# Substitutions in a minibinder against a DNA repair methyltransferase

The target is methylated-DNA--protein-cysteine methyltransferase from Cytophagales.

Target sequence: MYELLYNSPIGLLLVKGSQAGIRSVQFQTDHSYHLAQDQQLPDCMLEAVEQLTDYFCHQRNSFDLPLDLSGTPFQQTVWKALLNIPPGQTLSYGQLAERIGAPGSARAVGMANAQNPCLILLPCHRVIGSNGVLTGYAGGLLRKQWLLQHEQQVLQLCLF

Starting minibinder: RREERRELLRDYFKNGKDYKEYMLQNLIENFQTFIKRAIKKGASDEQIAKAIKVFVEMFEIILR

The predicted pose of the binder on its target:
């Protein structure tokens, strides 16, 4: 297991990965957290840094990274469906439940969405309440709003 | 250029350093590339001004 800290515009991210891919991306609130020194990071983690930087610097709205996810079959179904929500668009929890063939499961979908191991890379921030209200995000609602607005700005720049 | 960027990243991680300088350098290069593309494609002054505001906001966040 390899780790890195990425200082993003919206907070410190702890990125974990293996030779097989990225396993987690989460906001780190403990700024005294210390990594093991002298890690020989696998290429997928260096690629993650490059793509995250492009994302925050207005060159990218989607990611092309190997993910090494652990979760129940239902969780993985929800997380993979997130990848099909285009940047600049949103779905309600109910709409996502319908998309995965589990209509009426909006609450279960919301729980799986809240357990997203790879924030930003798996775009759970693009799932919102049916009335358009932001209802939850593992990184906090201010970050959720920021990410949605950021992706709209990137789309405007790409119109050239 | 990519190889040089990756060696710089490995050095930052090996020494436990913050990515601020890396992110600033990347944002500067993205801005330069954007301006060149916008001029070549004949973007209007209004389109360029709107885009500049977006880049300025990101610089302010990073430089905070």
């Amino acid at each position: 297991m390899y780790e890195l800290l990425y200082n993003s515009p919206i907070g410190l991210l702890l990125v974990k990965g293996s030779q097989a891919g990225i396993r987690s991306v989460q906001f780190q609130t403990d700024h005294s957290y210390h990594l093991a020194q002298d890690q020989q990071l696998p290429d997928c983690m260096l690629e993650a840094v490059e793509q995250l930087t492009d994302y925050f610097c207005h060159q990218r709205n989607s990611f092309d990274l190997p993910l090494d996810l652990s979760g129940t079959p239902f969780q993985q179904t929800v997380w993979k469906a997130l990848l099909n929500i285009p940047p600049g668009q949103t779905l309600s929890y109910g709409q996502l439940a319908e998309r995965i063939g589990a209509p009426g499961s909006a609450r279960a979908v919301g729980m799986a969405n809240a357990q997203n191991p790879c924030l930003i890379l798996l775009p759970c921030h693009r799932v919102i309440g049916s009335n358009g209200v932001l209802t939850g995000y593992a990184g906090g609602l201010l970050r959720k709003q920021w990410l949605l607005q950021h992706e709209q700005q990137v789309l405007q720049l790409c119109l050239f | 250029r990519r190889e040089e960027r990756r060696e710089l990243l490995r050095d930052y991680f090996k020494n436990g350093k913050d990515y601020k300088e890396y992110m600033l350098q990347n944002l500067i290069e993205n801005f330069q590339t954007f301006i060149k593309r916008a001029i070549k494609k004949g973007a209007s002054d209004e389109q360029i001004a709107k885009a500049i505001k977006v880049f300025v906001e990101m610089f302010e966040i990073i430089l905070r």

All structures and binding outcomes here are computed predictions, not measurements.

## 1. Y22->Q + M58->Y

Binder Y22 rests on target T53, and binder M58 on target P9, F56 and H58. What happens when both change?

The mutant ranks worse than the starting design. The model cannot place it reliably on the target, and neither substitution can be blamed individually.

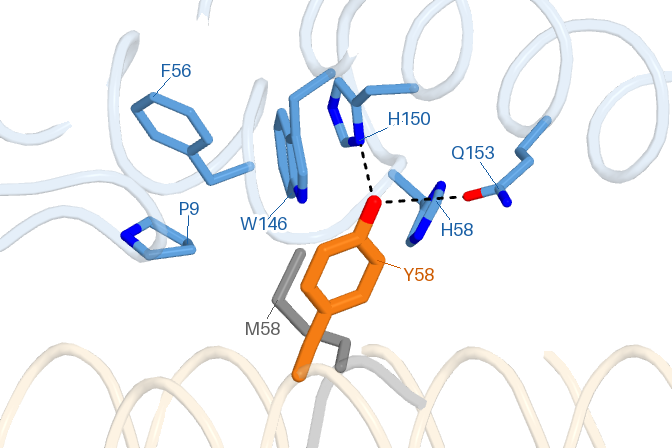
M58->Y near target P9, F56 and H58, with the old side chain gray, the new one orange and target residues blue. Each close-up shows one of several predicted models, with close polar atoms joined by dashes; the text goes by what most predictions agree on, which may be fewer bonds.

## 2. K14->P

K14, in the binder's first helix, grazes target D38. How does proline fare here?

Predicted binding is weaker, and the docking becomes uncertain. Proline lacks a backbone NH and may disturb the helix.

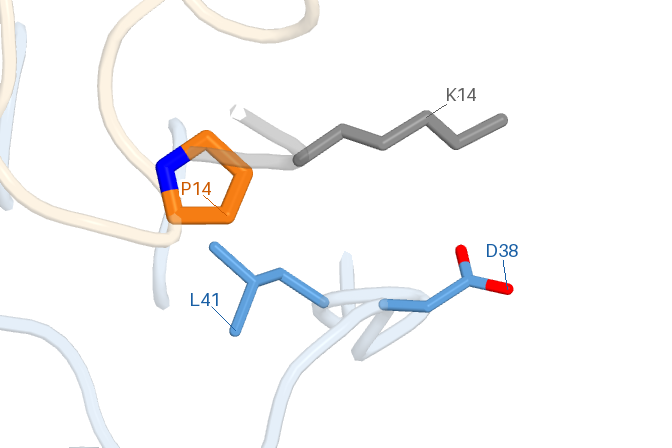
K14->P near target D38 and L41, with the mutant laid onto the earlier design's pose.

## 3. Y22->F + M58->I

What if the binder's tyrosine on target T53 loses its hydroxyl, while its methionine on target P9, F56 and H58 becomes branched?

Computed binding goes down, again without a dependable placement. Both new residues are hydrophobic, so that property alone seems insufficient for this pair.

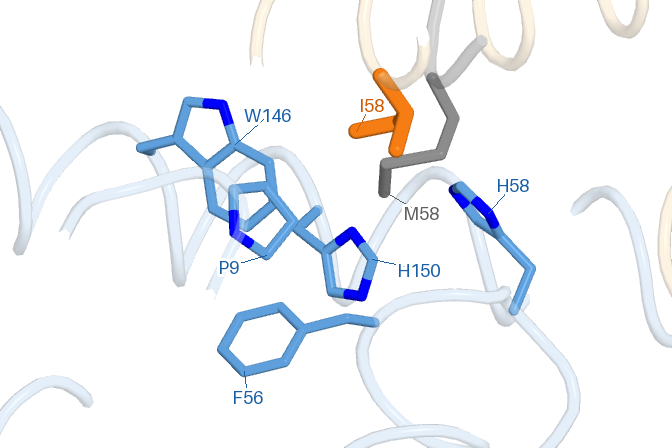
M58->I near target P9, F56 and H58.

## 4. Y19->Q

Y19, in the binder's second helix, lies against target strand residues L5 and Y6. What does glutamine do in its place?

This mutant ranks better and becomes the current lead. Q19 still touches target Y6 and hydrogen-bonds to the backbone of L5 and N7. Its amide, both donor and acceptor, probably suits the exposed strand edge.

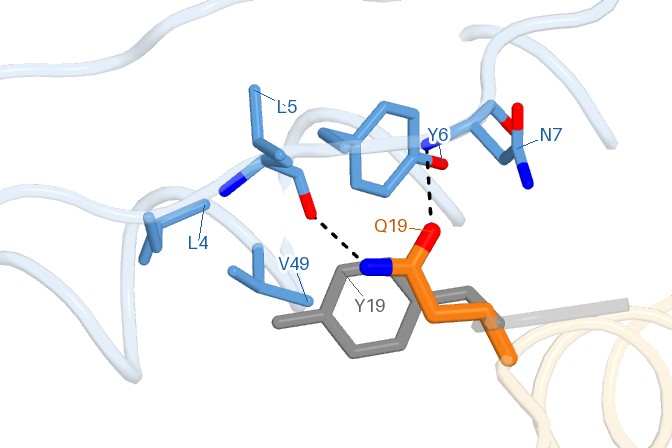
Y19->Q beside target L5, Y6 and N7.

## 5. L27->W

Binder L27, in the second helix, contacts target C57. What follows from putting tryptophan there?

The mutant is expected to be a weaker binder than the current lead. W27 finds no lasting contact, and the binder's third helix loses touch with target Q153 and L157, despite gains elsewhere. The large ring may shift the binder's seating.

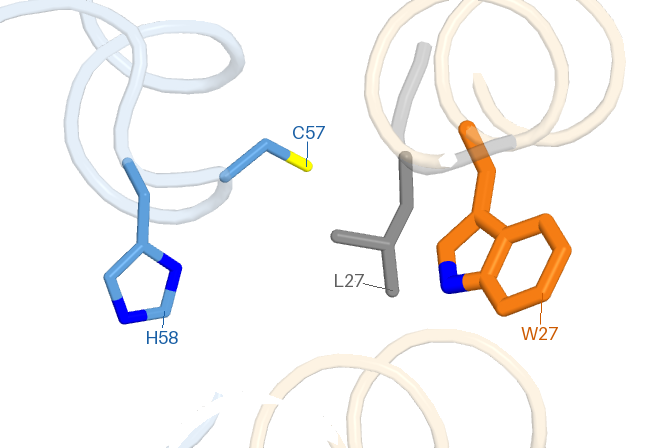
L27->W near target C57 and H58.

## 6. I61->L

I61, late in the binder's third helix, touches target P9. Does changing its branching matter?

Predicted binding is stronger, and L61 joins the current lead. It keeps target P9 and also reaches W146. Branching farther from the backbone likely fits this hydrophobic patch better.

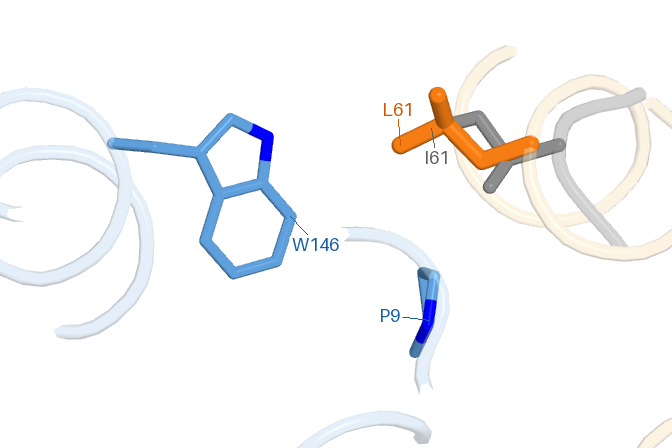
I61->L beside target P9 and W146.

## 7. L27->F

How does phenylalanine compare with the binder's leucine against target C57?

It ranks far worse. F27 still touches target C57, so the contacts do not explain the drop. Together with the tryptophan result, it suggests that aromatic rings fit poorly here.

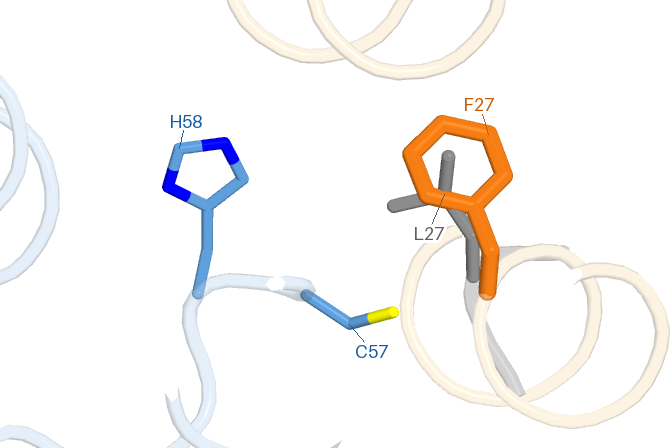
L27->F near target C57 and H58.

## 8. N26->R + V54->Y

Binder N26 touches target T53, while binder V54 meets target H58 and Q153. What comes of enlarging both?

Computed binding goes up, and the current lead takes both substitutions. R26 keeps target T53 and forms a salt bridge with D54. Y54 lies along target Q153, Q156 and L157, hydrogen-bonding to Q156 and, through backbone, with H58. Charge pairing and broader coverage could each help, but their shares are unknown.

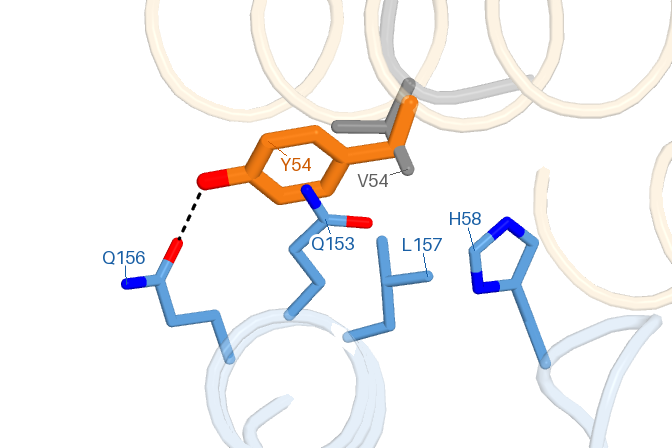
V54->Y among target H58, Q153, Q156 and L157.

## 9. F34->H

Binder F34 sits against target L157 and F160. What is the effect of a more polar ring?

The ranking is about the same, so the current lead keeps F34. H34 only brushes those target residues, suggesting that close contact here contributes little.

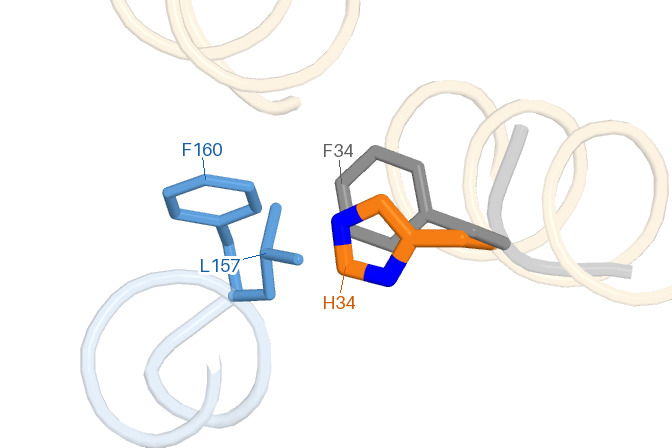
F34->H near target L157 and F160.

## 10. M58->Y

In the current lead, binder M58 nestles against target P9, F56 and W146. How does tyrosine do as a lone substitution?

By the model, the mutant is far less likely to bind. Y58 keeps target P9 and F56, touches H58 and hydrogen-bonds to the F56 backbone, but loses W146. Binder Y54 also loses its hydrogen bonds to the target. The rigid ring probably cannot settle where flexible methionine does.

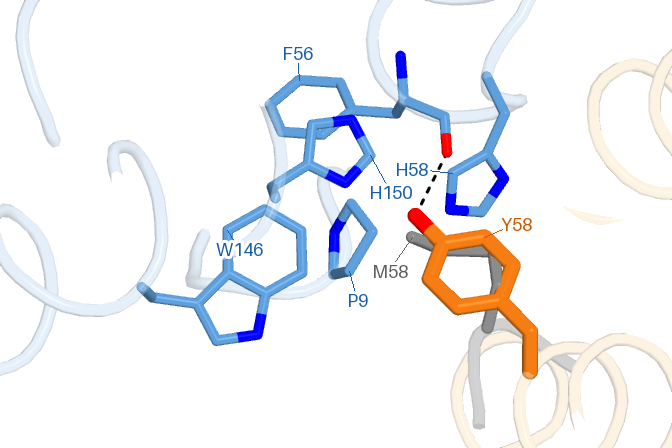
M58->Y among target P9, F56, H58 and W146.

## 11. R10->F

R10, in the binder's first helix, forms a salt bridge with target D43 and touches L46. What if it becomes aromatic?

Predicted binding is essentially unchanged, and R10 stays. F10 contacts target Q39 and Q40 instead, while binder R2 and R6 lose salt bridges. The new contacts may offset the losses, or these exposed charge pairs may matter little.

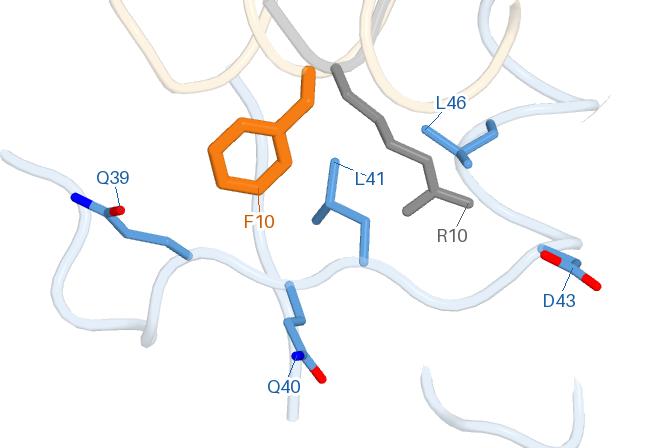
R10->F near target Q39, Q40, D43 and L46.

## 12. K20->L + N30->S

Binder K20 has no regular target partner, while binder N30 hydrogen-bonds to the target's C57 backbone and touches Q59. How does this pair of substitutions fare?

The mutant ranks about level, and neither substitution is kept. L20 also stays clear of the target. S30 retains the hydrogen bond and nestles against target C57 and Q59. The paired result cannot show whether both are neutral or their effects cancel.

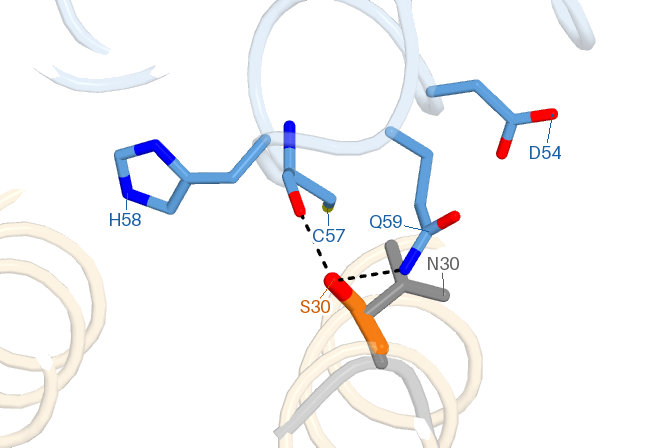
N30->S near target C57 and Q59.

## 13. N30->L

What happens when leucine replaces the binder asparagine that hydrogen-bonds to the target's C57 backbone?

Computed binding falls sharply. L30 touches target C57 and Q59, but its side chain cannot hydrogen-bond, and binder Q19 loses its bond to target N7. Leaving the C57 backbone without a polar partner is a likely cost.

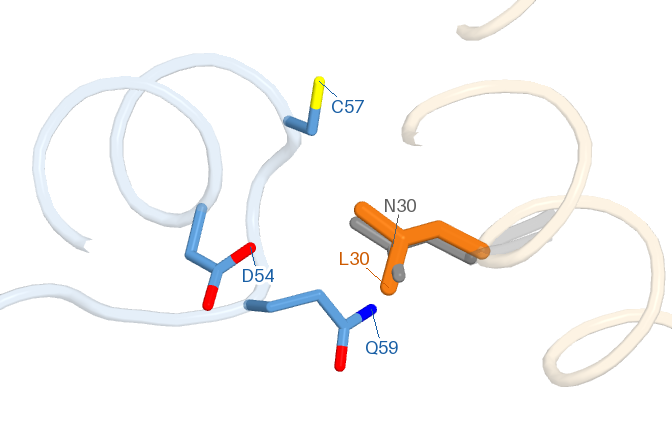
N30->L near target C57 and Q59.

## 14. F34->K

Binder F34 still rests on target L157 and F160. How does a charged, flexible side chain compare?

Predicted binding hardly moves, and the current lead stands. K34 only skims target H58, L157 and C158. As with histidine, the position appears tolerant.

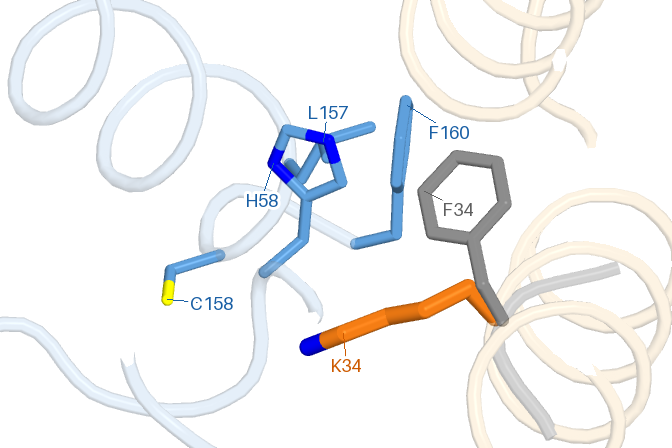
F34->K near target H58, L157, C158 and F160.

## 15. A51->V

A51, in the binder's third helix, makes only glancing contact with target L157. What does extra bulk do?

The mutant ranks much the same and is not carried forward. V51 settles against target L157 and F160, but the binder's first helix loses contacts with target L4, E47 and E50. These changes may balance out.

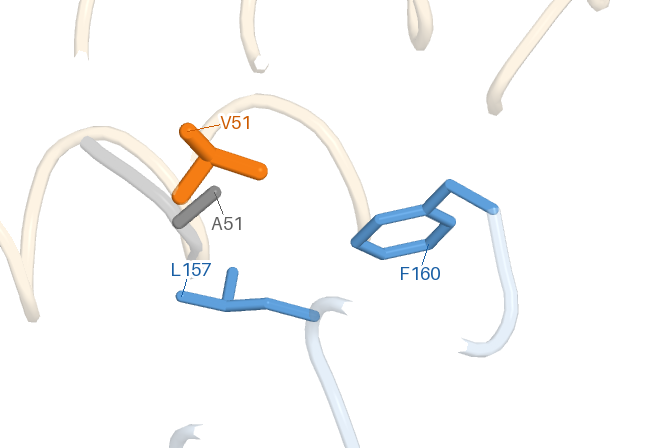
A51->V near target L157 and F160.

## 16. N30->S

Binder N30 hydrogen-bonds to the target's C57 backbone and touches Q59. How does serine fare with binder K20 left in place?

This mutant is expected to be a stronger binder and becomes the current lead. S30 keeps the backbone bond, fits against target C57 and Q59, and also hydrogen-bonds to Q59. A small hydroxyl seems to suit this polar spot. The earlier pair lacked the Q59 bond, and K20->L may have masked the benefit, though the contacts do not show how.

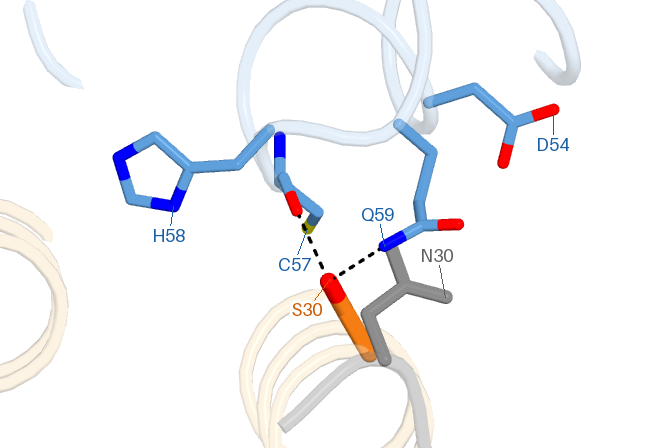
N30->S beside target C57 and Q59.

## 17. M58->Y

With S30 now in the binder, what does tyrosine do in place of the methionine touching target P9, F56 and W146?

The mutant ranks far worse. Y58 holds target P9 and F56 but again loses W146, and binder Y54 loses its hydrogen bond to target Q156. The repeated pattern suggests that the ring displaces neighboring contacts.

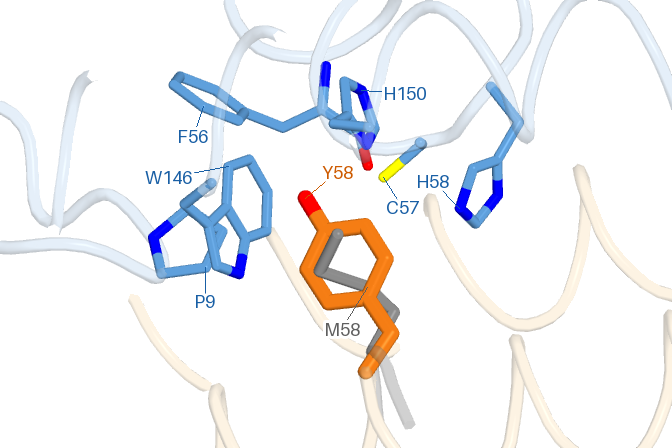
M58->Y among target P9, F56 and W146.

## The best design and the target's preferences

The best design is mutant 16, carrying Y19->Q + N26->R + N30->S + V54->Y + I61->L. It ranks far better than the start, with a confidently modeled interface.

Final minibinder: RREERRELLRDYFKNGKDQKEYMLQRLIESFQTFIKRAIKKGASDEQIAKAIKYFVEMFELILR

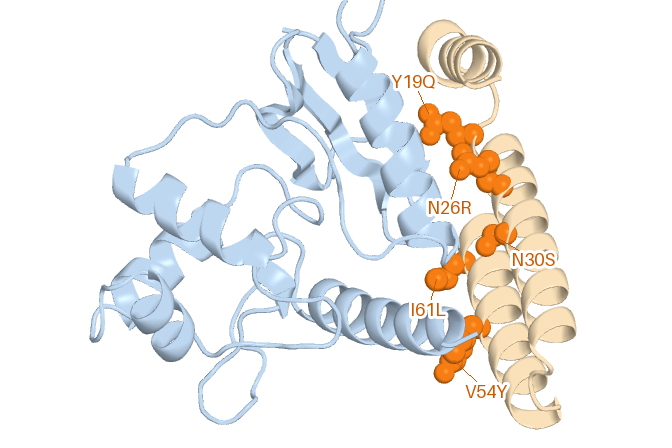
The final complex, with the target pale blue, the binder pale orange and side chains that differ from the start as orange spheres.

The predictions favor nonaromatic hydrophobic side chains at three binder positions: methionine at 58 against target P9, F56 and W146, leucine at 61 against P9 and W146, and leucine at 27 against C57.

Where the target offers backbone, they favor hydrogen-bonding partners: glutamine at binder 19 for target L5 and N7, and serine at binder 30 for target C57 and the nearby Q59. Binder R26, paired with target D54, and binder Y54, along target Q153, Q156 and L157, are supported only as a pair.

Binder positions 10, 34 and 51 tolerate the substitutions tried, so more contact does not guarantee stronger predicted binding. The predictions argue against proline at binder 14, aromatic rings at 27, leucine at 30, tyrosine at 58, and either tested joint replacement of Y22 and M58.